# Redesigning a nanobody against 3-hydroxyanthranilic acid dioxygenase

Target, from the Haploplasma enzyme: MKLIETYEYNNEGYLKLFSYKEWRIAMLNYIDELDINNINHVEAHQETDEVFVLLEGKCQMILYCSERSEFEIVNLEKNKIYNIPSGVYHNHTLSNDAKVLIVEQENTDSLNSIRKYFTTEEKQKLYEIWRIKNEV

Starting nanobody (VHH): EVQLVESGGGVVQPGGSLRLSCVASRITLSETATAWYRQTPGNQRDWLATIEGGGFTFYADSVKGRFTVSRDNAKNTVYLQMNSLRPEDTALYYCRDTHNSYWGQGTLVTVSS

Predicted complex (target, then binder):
Amino acid sequence: MKLIETYEYNNEGYLKLFSYKEWRIAMLNYIDELDINNINHVEAHQETDEVFVLLEGKCQMILYCSERSEFEIVNLEKNKIYNIPSGVYHNHTLSNDAKVLIVEQENTDSLNSIRKYFTTEEKQKLYEIWRIKNEV
Amino acid sequence: EVQLVESGGGVVQPGGSLRLSCVASRITLSETATAWYRQTPGNQRDWLATIEGGGFTFYADSVKGRFTVSRDNAKNTVYLQMNSLRPEDTALYYCRDTHNSYWGQGTLVTVSS
Repeated sequence: MKLIETYEYNNEGYLKLFSYKEWRIAMLNYIDELDINNINHVEAHQETDEVFVLLEGKCQMILYCSERSEFEIVNLEKNKIYNIPSGVYHNHTLSNDAKVLIVEQENTDSLNSIRKYFTTEEKQKLYEIWRIKNEV
Repeated sequence: EVQLVESGGGVVQPGGSLRLSCVASRITLSETATAWYRQTPGNQRDWLATIEGGGFTFYADSVKGRFTVSRDNAKNTVYLQMNSLRPEDTALYYCRDTHNSYWGQGTLVTVSS
């Protein structure tokens, strides 16, 4: 029996590394659906907060307020812990070298999450905000 | 070693449907993300759709509403249901496993009259 367990993930996308009781720890790395041009929805998890910690590269959190029909982009910084409260619509876009630690409820899946797909106008709004944030 | 084998490609008329299969060995697809890509000669592979272990699905705008990705865990198989096919969907179709960064060998889809 090892006294310390070590987890690492260097390939693409989301991988659960381990869980304890109700919580799971996962790694999120770049994958094509997280390129800004492929972001076409936001999602709210109904049964969990979702914690994000940037380990490497760049991660931009995309937040959507349905009441105002407005997006906000937050650039994650190293040495900070970001919590997305349950019910908050979000997505994220990553640089190719990004590594992000995620903590959330073990049972989080598509059945306990609500997805909102963008209209053409919403996707244009998001891209303009993203372009300004990235000085493009 | 992990192997992914695509099948189900063929020739179909515009407006038709095909279902592609991606069968995996030596990896459990419910524990990783499986993505579909396509490639035309002289171009990079284009991402089309992904299914994650939690049942989350993702689609490129070009195929959303026409293509559906799904998984049968008992058969360790991921499917791509392609409806309302167009001539521009003609390509070599690949599945990819992100956990091991492996690609299948591809299955050819030709959409023509």

In the starting model, the binder's CDR2 lies against the target's E33, the strand residues H41, E43, H45, S113 and R115, and the loop at D109 and S110. CDR3 reaches the target's Y9, N11, E12, L15 and I31, while the framework meets D32, E33, N38, N40, Y117 and K123.

All structures and outcomes here come from computation, not experiment. Residues are numbered sequentially along each chain, without an antibody numbering scheme. Each step makes swaps in the binder's best design so far, called the current lead.

## Step 1: F56L

Problem: Is F56L predicted to bind more strongly than the starting design?

Solution: No, predicted binding weakens greatly. The binder's F56, in CDR2, rests against the target's E43, H45, D109, S110 and S113. With leucine, no reliable binding arrangement emerges. Leucine is also hydrophobic, so the loss suggests that this polar patch favors a broad, flat ring. F56 stays.

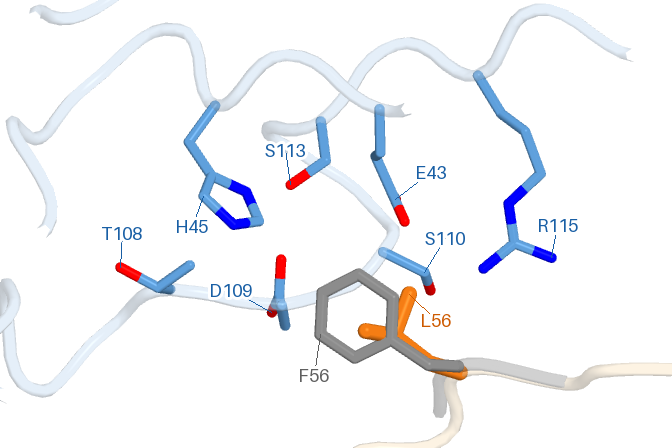
F56L overlaid on the earlier pose near target E43, H45, D109 and S110, with the old side chain gray, the new one orange and target residues blue. These views use one predicted model apiece and draw its polar contacts as dashes; some don't hold up in repeat predictions, and the text doesn't count them.

## Step 2: R96K

Problem: True or false: R96K raises the binder's predicted affinity.

Solution: True, predicted affinity goes up. Arginine and lysine at this CDR3 position both form a salt bridge with the target's E12. Elsewhere, the backbone of the binder's G54 gains a hydrogen bond to the target's S110. Lysine's smaller charged tip may let the binder settle differently, though the local contact does not explain the gain. This variant becomes the current lead.

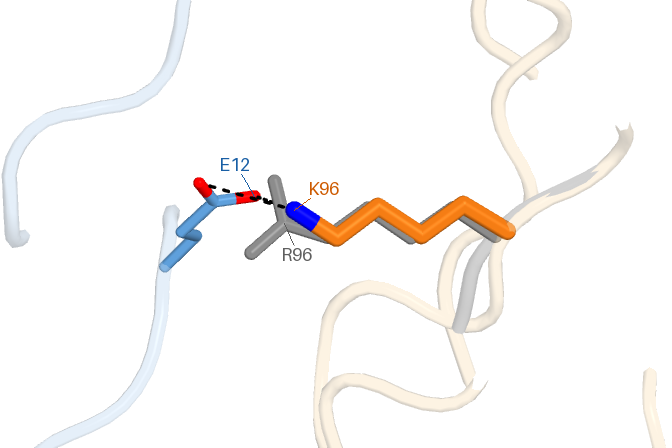
R96K beside the target's E12.

## Step 3: T57V

Problem: You are considering ordering the T57V variant. Is it expected to bind better or worse than the current lead?

Solution: Worse; predicted binding drops sharply. The binder's T57, in CDR2, hydrogen-bonds through its backbone to the target's R115. Valine has the same backbone and a similar shape, yet the complex can no longer be modelled with confidence. The contacts do not explain why, and threonine is kept.

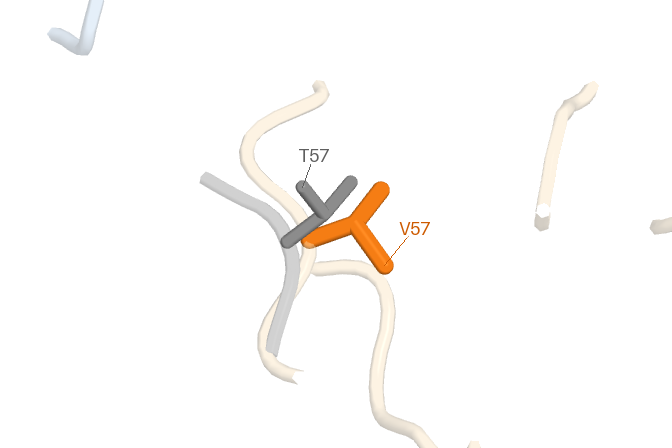
T57V overlaid on the earlier pose, with no target residue close enough to draw.

## Step 4: F56G

Problem: Classify predicted binding after F56G as increased, decreased or unchanged.

Solution: Decreased, by a wide margin. Glycine removes the side chain that covers the target's E43, H45, D109 and S110. Position 56 makes no consistent contact and the binder adopts a different pose, suggesting that the ring helps fix its orientation. The current lead stands.

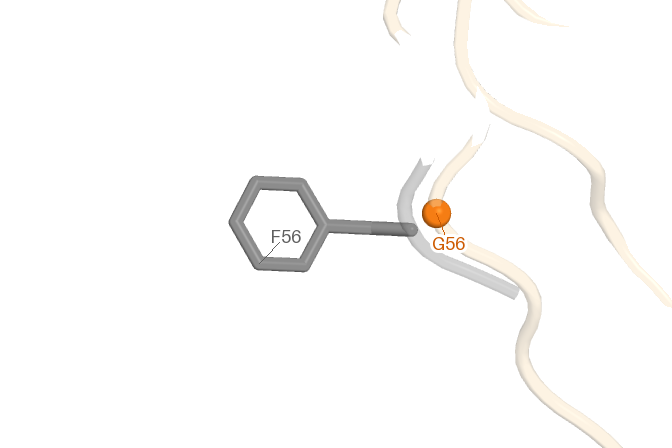
F56G with the old binder overlaid on the new pose and no target residue close enough to draw.

## Step 5: F58L

Problem: Plainly, does F58L help or harm predicted binding?

Solution: It harms predicted binding severely. The binder's F58, also in CDR2, sits against the target's E33 and H41, whereas the leucine variant finds no dependable placement. An aromatic ring offers histidine a flat surface that branched leucine probably cannot replace. F58 remains.

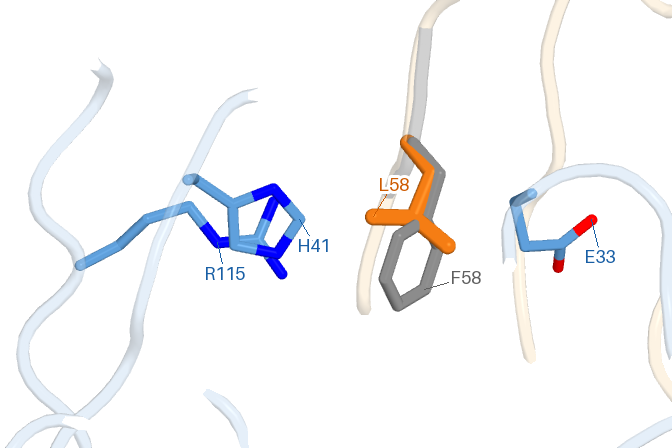
F58L overlaid on the earlier pose near target E33, H41 and R115.

## Step 6: F56V

Problem: Can you tell whether F56V improves or worsens modelled binding?

Solution: It worsens modelled binding considerably, leaving the pose uncertain. Valine is short and branches next to the backbone, so it probably cannot span the target surface from E43 and H45 to D109 and S110 as phenylalanine does. The swap is dropped.

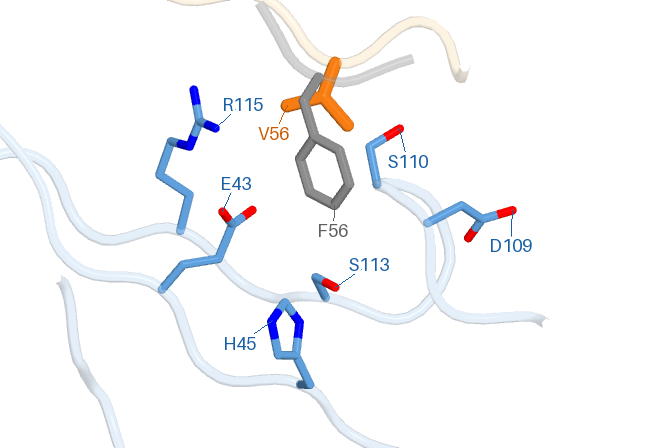
F56V overlaid on the earlier pose near target E43, H45, D109 and S110.

## Step 7: T50S + E52Q + G55A

Problem: Does T50S + E52Q + G55A bring stronger predicted binding than the current lead?

Solution: Yes, stronger binding is predicted. All three swaps lie in CDR2. The binder's E52 places a negative charge near the target's negative E33, while neutral Q52 hydrogen-bonds to it. S50 keeps threonine's hydrogen bond to E33 but no longer packs against it, and A55, like glycine, only grazes the target's S110.

Relief of charge repulsion is a plausible explanation, but no swap is tested alone, so none can take the credit. All three enter the current lead.

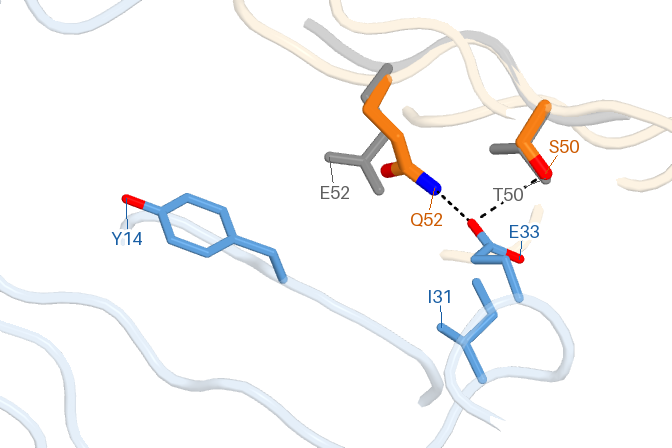
E52Q and T50S near target Y14, I31 and E33.

## Step 8: H99F

Problem: True or false: H99F boosts computed affinity.

Solution: False; computed affinity falls steeply. The binder's H99, in CDR3, lies against the target's L15, hydrogen-bonds to the backbone of Y14 and bonds through its own backbone to N11. Phenylalanine yields no convincing complex. It keeps a ring but lacks histidine's nitrogens, so the bond to Y14 may be what matters. Histidine stays.

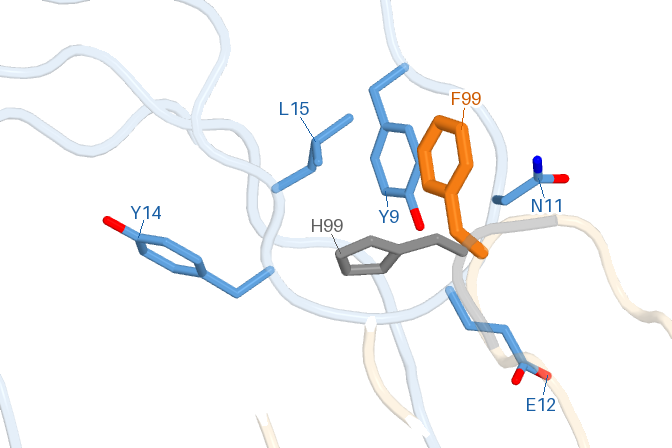
H99F overlaid on the earlier pose near target N11, Y14 and L15.

## Step 9: S50F + F56L + T57P

Problem: Before ordering S50F + F56L + T57P, should you expect better or worse binding than the current lead?

Solution: Worse; predicted binding drops. F50 trades serine's hydrogen bond to the target's E33 for packing against I31 and E33. L56 still touches the target's S110 but leaves E43, D109 and S113, instead packing against R115 and bonding to it through the backbone. P57 retains the backbone bond to R115.

The binder's Q52 also switches its hydrogen bond from E33 to the target's Y14 backbone, and its W47 loses contact with D32. Unlike in step 1, leucine at 56 has a defined placement, but the new packing apparently does not repay the losses. Blame cannot be divided among these swaps, and none is kept.

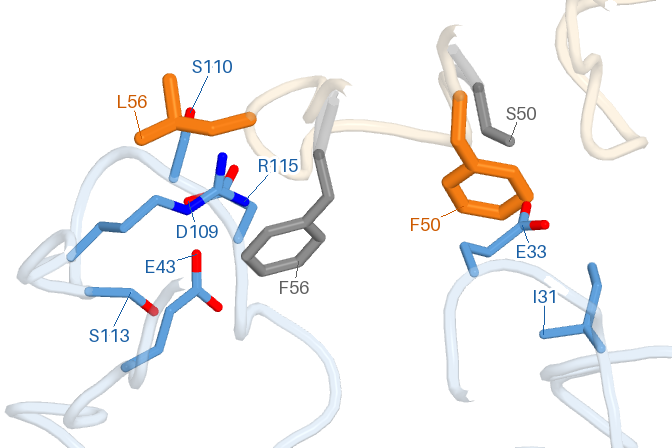
F56L and S50F near target I31, E33, E43, S110 and R115.

## Step 10: S50G + Y59Q + S101D

Problem: Classify the predicted effect of S50G + Y59Q + S101D on binding as an increase, a decrease or no change.

Solution: A large predicted decrease, with no trustworthy pose. Glycine removes the hydroxyl that bonds to the target's E33. Glutamine replaces the ring of Y59, a CDR2 residue whose backbone bonds to the target's N40. Aspartate adds negative charge in CDR3, where S101 only brushes N11 of this acidic site. Any of these could contribute, and the current lead is unchanged.

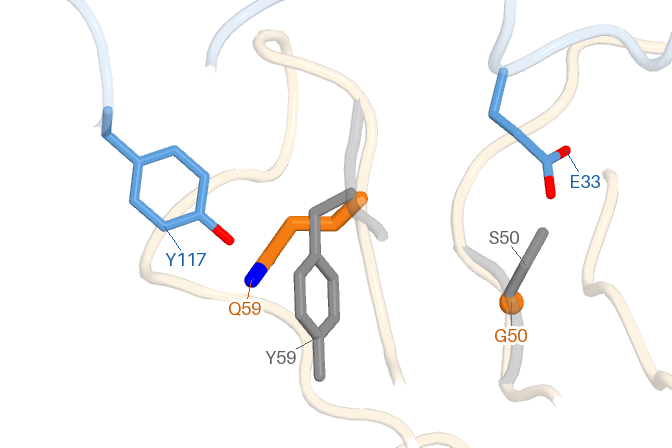
Y59Q and S50G overlaid on the earlier pose near target E33 and Y117.

## Step 11: F56S + K96L + S101R

Problem: Simply put, is F56S + K96L + S101R expected to help or harm binding?

Solution: It is expected to do great harm, and the binder has no settled position. Serine removes the ring over the target's E43 and S110, leucine cannot form the salt bridge with E12, and arginine adds bulk and charge beside N11. Losing the ring fits earlier steps, but the effects cannot be separated. All three are discarded.

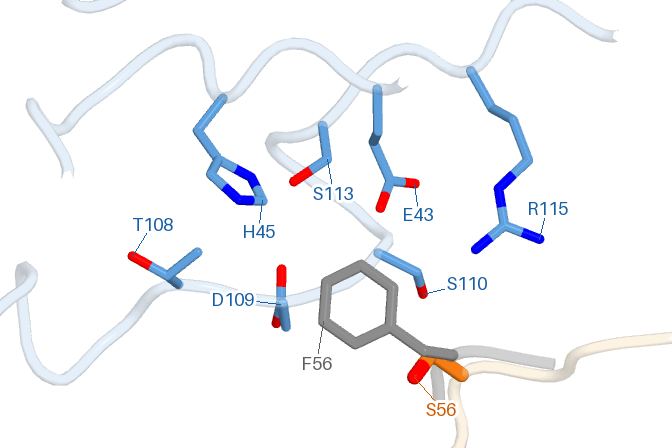
F56S overlaid on the earlier pose near target E43, D109, S110 and S113.

## Step 12: F56L + F58W + T98L

Problem: Does F56L + F58W + T98L improve or worsen predicted binding?

Solution: It worsens predicted binding drastically, and no credible pose is found. Tryptophan enlarges the ring facing the target's H41, and leucine replaces the CDR3 threonine that rests on the target's I31. Since F56L alone causes a large predicted loss, this result says little about either companion. The current lead holds.

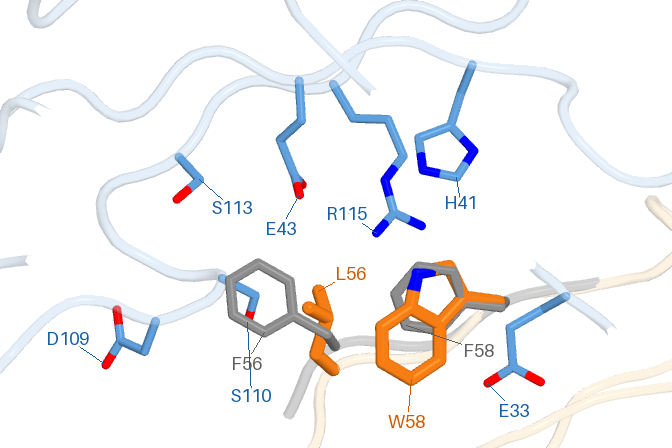
F56L and F58W overlaid on the earlier pose near target H41, E43, S110 and R115.

## Step 13: F56Y

Problem: Does F56Y give stronger modelled binding than the current lead?

Solution: No; modelled binding roughly matches it. Tyrosine still covers the target's E43, D109 and S110 and adds a hydrogen bond to E43, though it leaves S113. The binder's F58 gains packing against R115, and its D61 against N40. However, its Q52 loses the hydrogen bond to E33, and its G54 no longer bonds to S110.

The ring appears to preserve the fit while gains and losses offset one another. The current lead keeps phenylalanine.

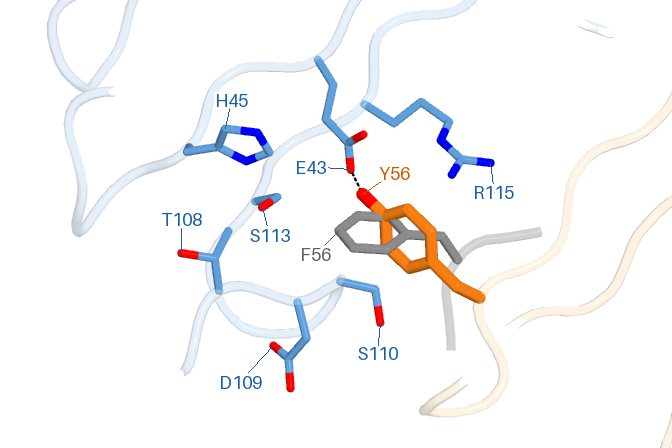
F56Y near target E43, D109, S110 and S113.

## Step 14: Y59F

Problem: True or false: Y59F increases expected affinity.

Solution: False; expected affinity stays about level. The binder's residue 59 bonds to the target's N40 through its backbone, and phenylalanine keeps that bond. The tyrosine hydroxyl therefore seems dispensable, but removing it brings no clear benefit, so Y59 remains.

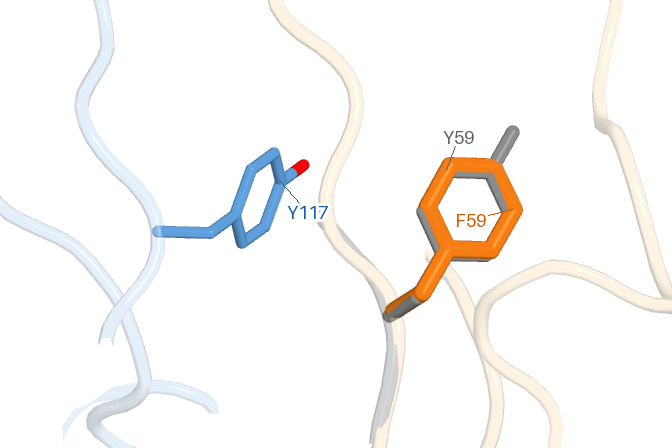
Y59F near the target's Y117.

## Step 15: F56M + F58Y + N100S

Problem: You could order F56M + F58Y + N100S. Is it predicted to bind better or worse than the current lead?

Solution: Worse; predicted binding declines. M56 touches only the target's S110, giving up E43, D109 and S113. Y58 keeps contact with H41 and adds R115, while S100 in CDR3, like asparagine, scarcely meets N11. The binder's Q52 and G54 lose their hydrogen bonds to the target's E33 and S110, respectively. Reduced coverage at 56 is a plausible cause, though it is not isolated. These swaps are not adopted.

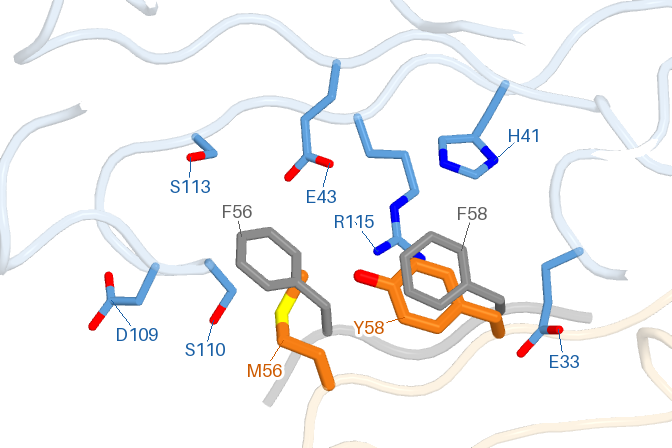
F56M and F58Y near target H41, E43, S110 and R115.

## The resulting design

The best design comes from step 7 and carries T50S + E52Q + G55A + R96K. It has a confidently modelled interface and is predicted to bind far better than the start.

Final sequence: EVQLVESGGGVVQPGGSLRLSCVASRITLSETATAWYRQTPGNQRDWLASIQGGAFTFYADSVKGRFTVSRDNAKNTVYLQMNSLRPEDTALYYCKDTHNSYWGQGTLVTVSS

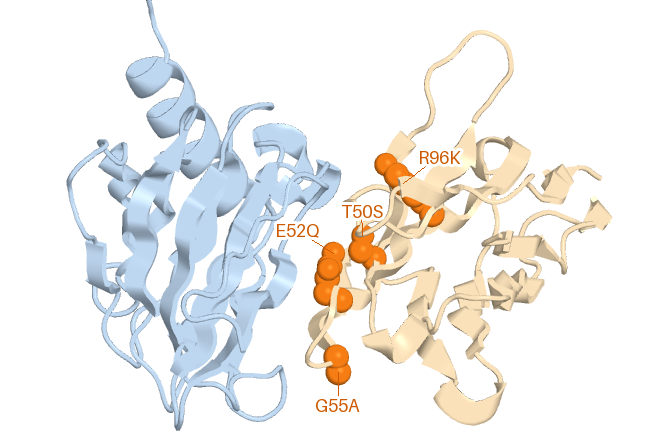
The final complex, with the target pale blue, the binder pale orange and side chains that differ from the start as orange spheres.

## What the target wants from a binder

The predictions favor aromatic rings in CDR2. Binder position 56 suits phenylalanine or tyrosine over the target's E43, D109 and S110, and every variant without a ring there fares worse. Position 58 favors phenylalanine over leucine against the target's H41. Larger rings at 58 are tried only in combinations, so their effect remains unclear.

Around the target's E33, the favored design offers neutral hydrogen-bond donors, S50 and Q52, with no opposing acid, though their benefit is seen only together with A55. In CDR3, the predictions favor lysine over arginine at 96, opposite the target's E12, and hydrogen-bonding histidine at 99, beside Y14 and L15.

The binder's G54, T57 and Y59 supply backbone bonds to the target's S110, R115 and N40. Position 59 tolerates phenylalanine, but valine at 57 is strongly disfavored. The binder's framework residues Y37, W47, D61 and K64 complete the modelled interface and are never varied.

On these predictions, avoid replacing the rings at 56 and 58 with aliphatic side chains, removing the polar ring at 99, or assuming that a similar shape makes a swap safe.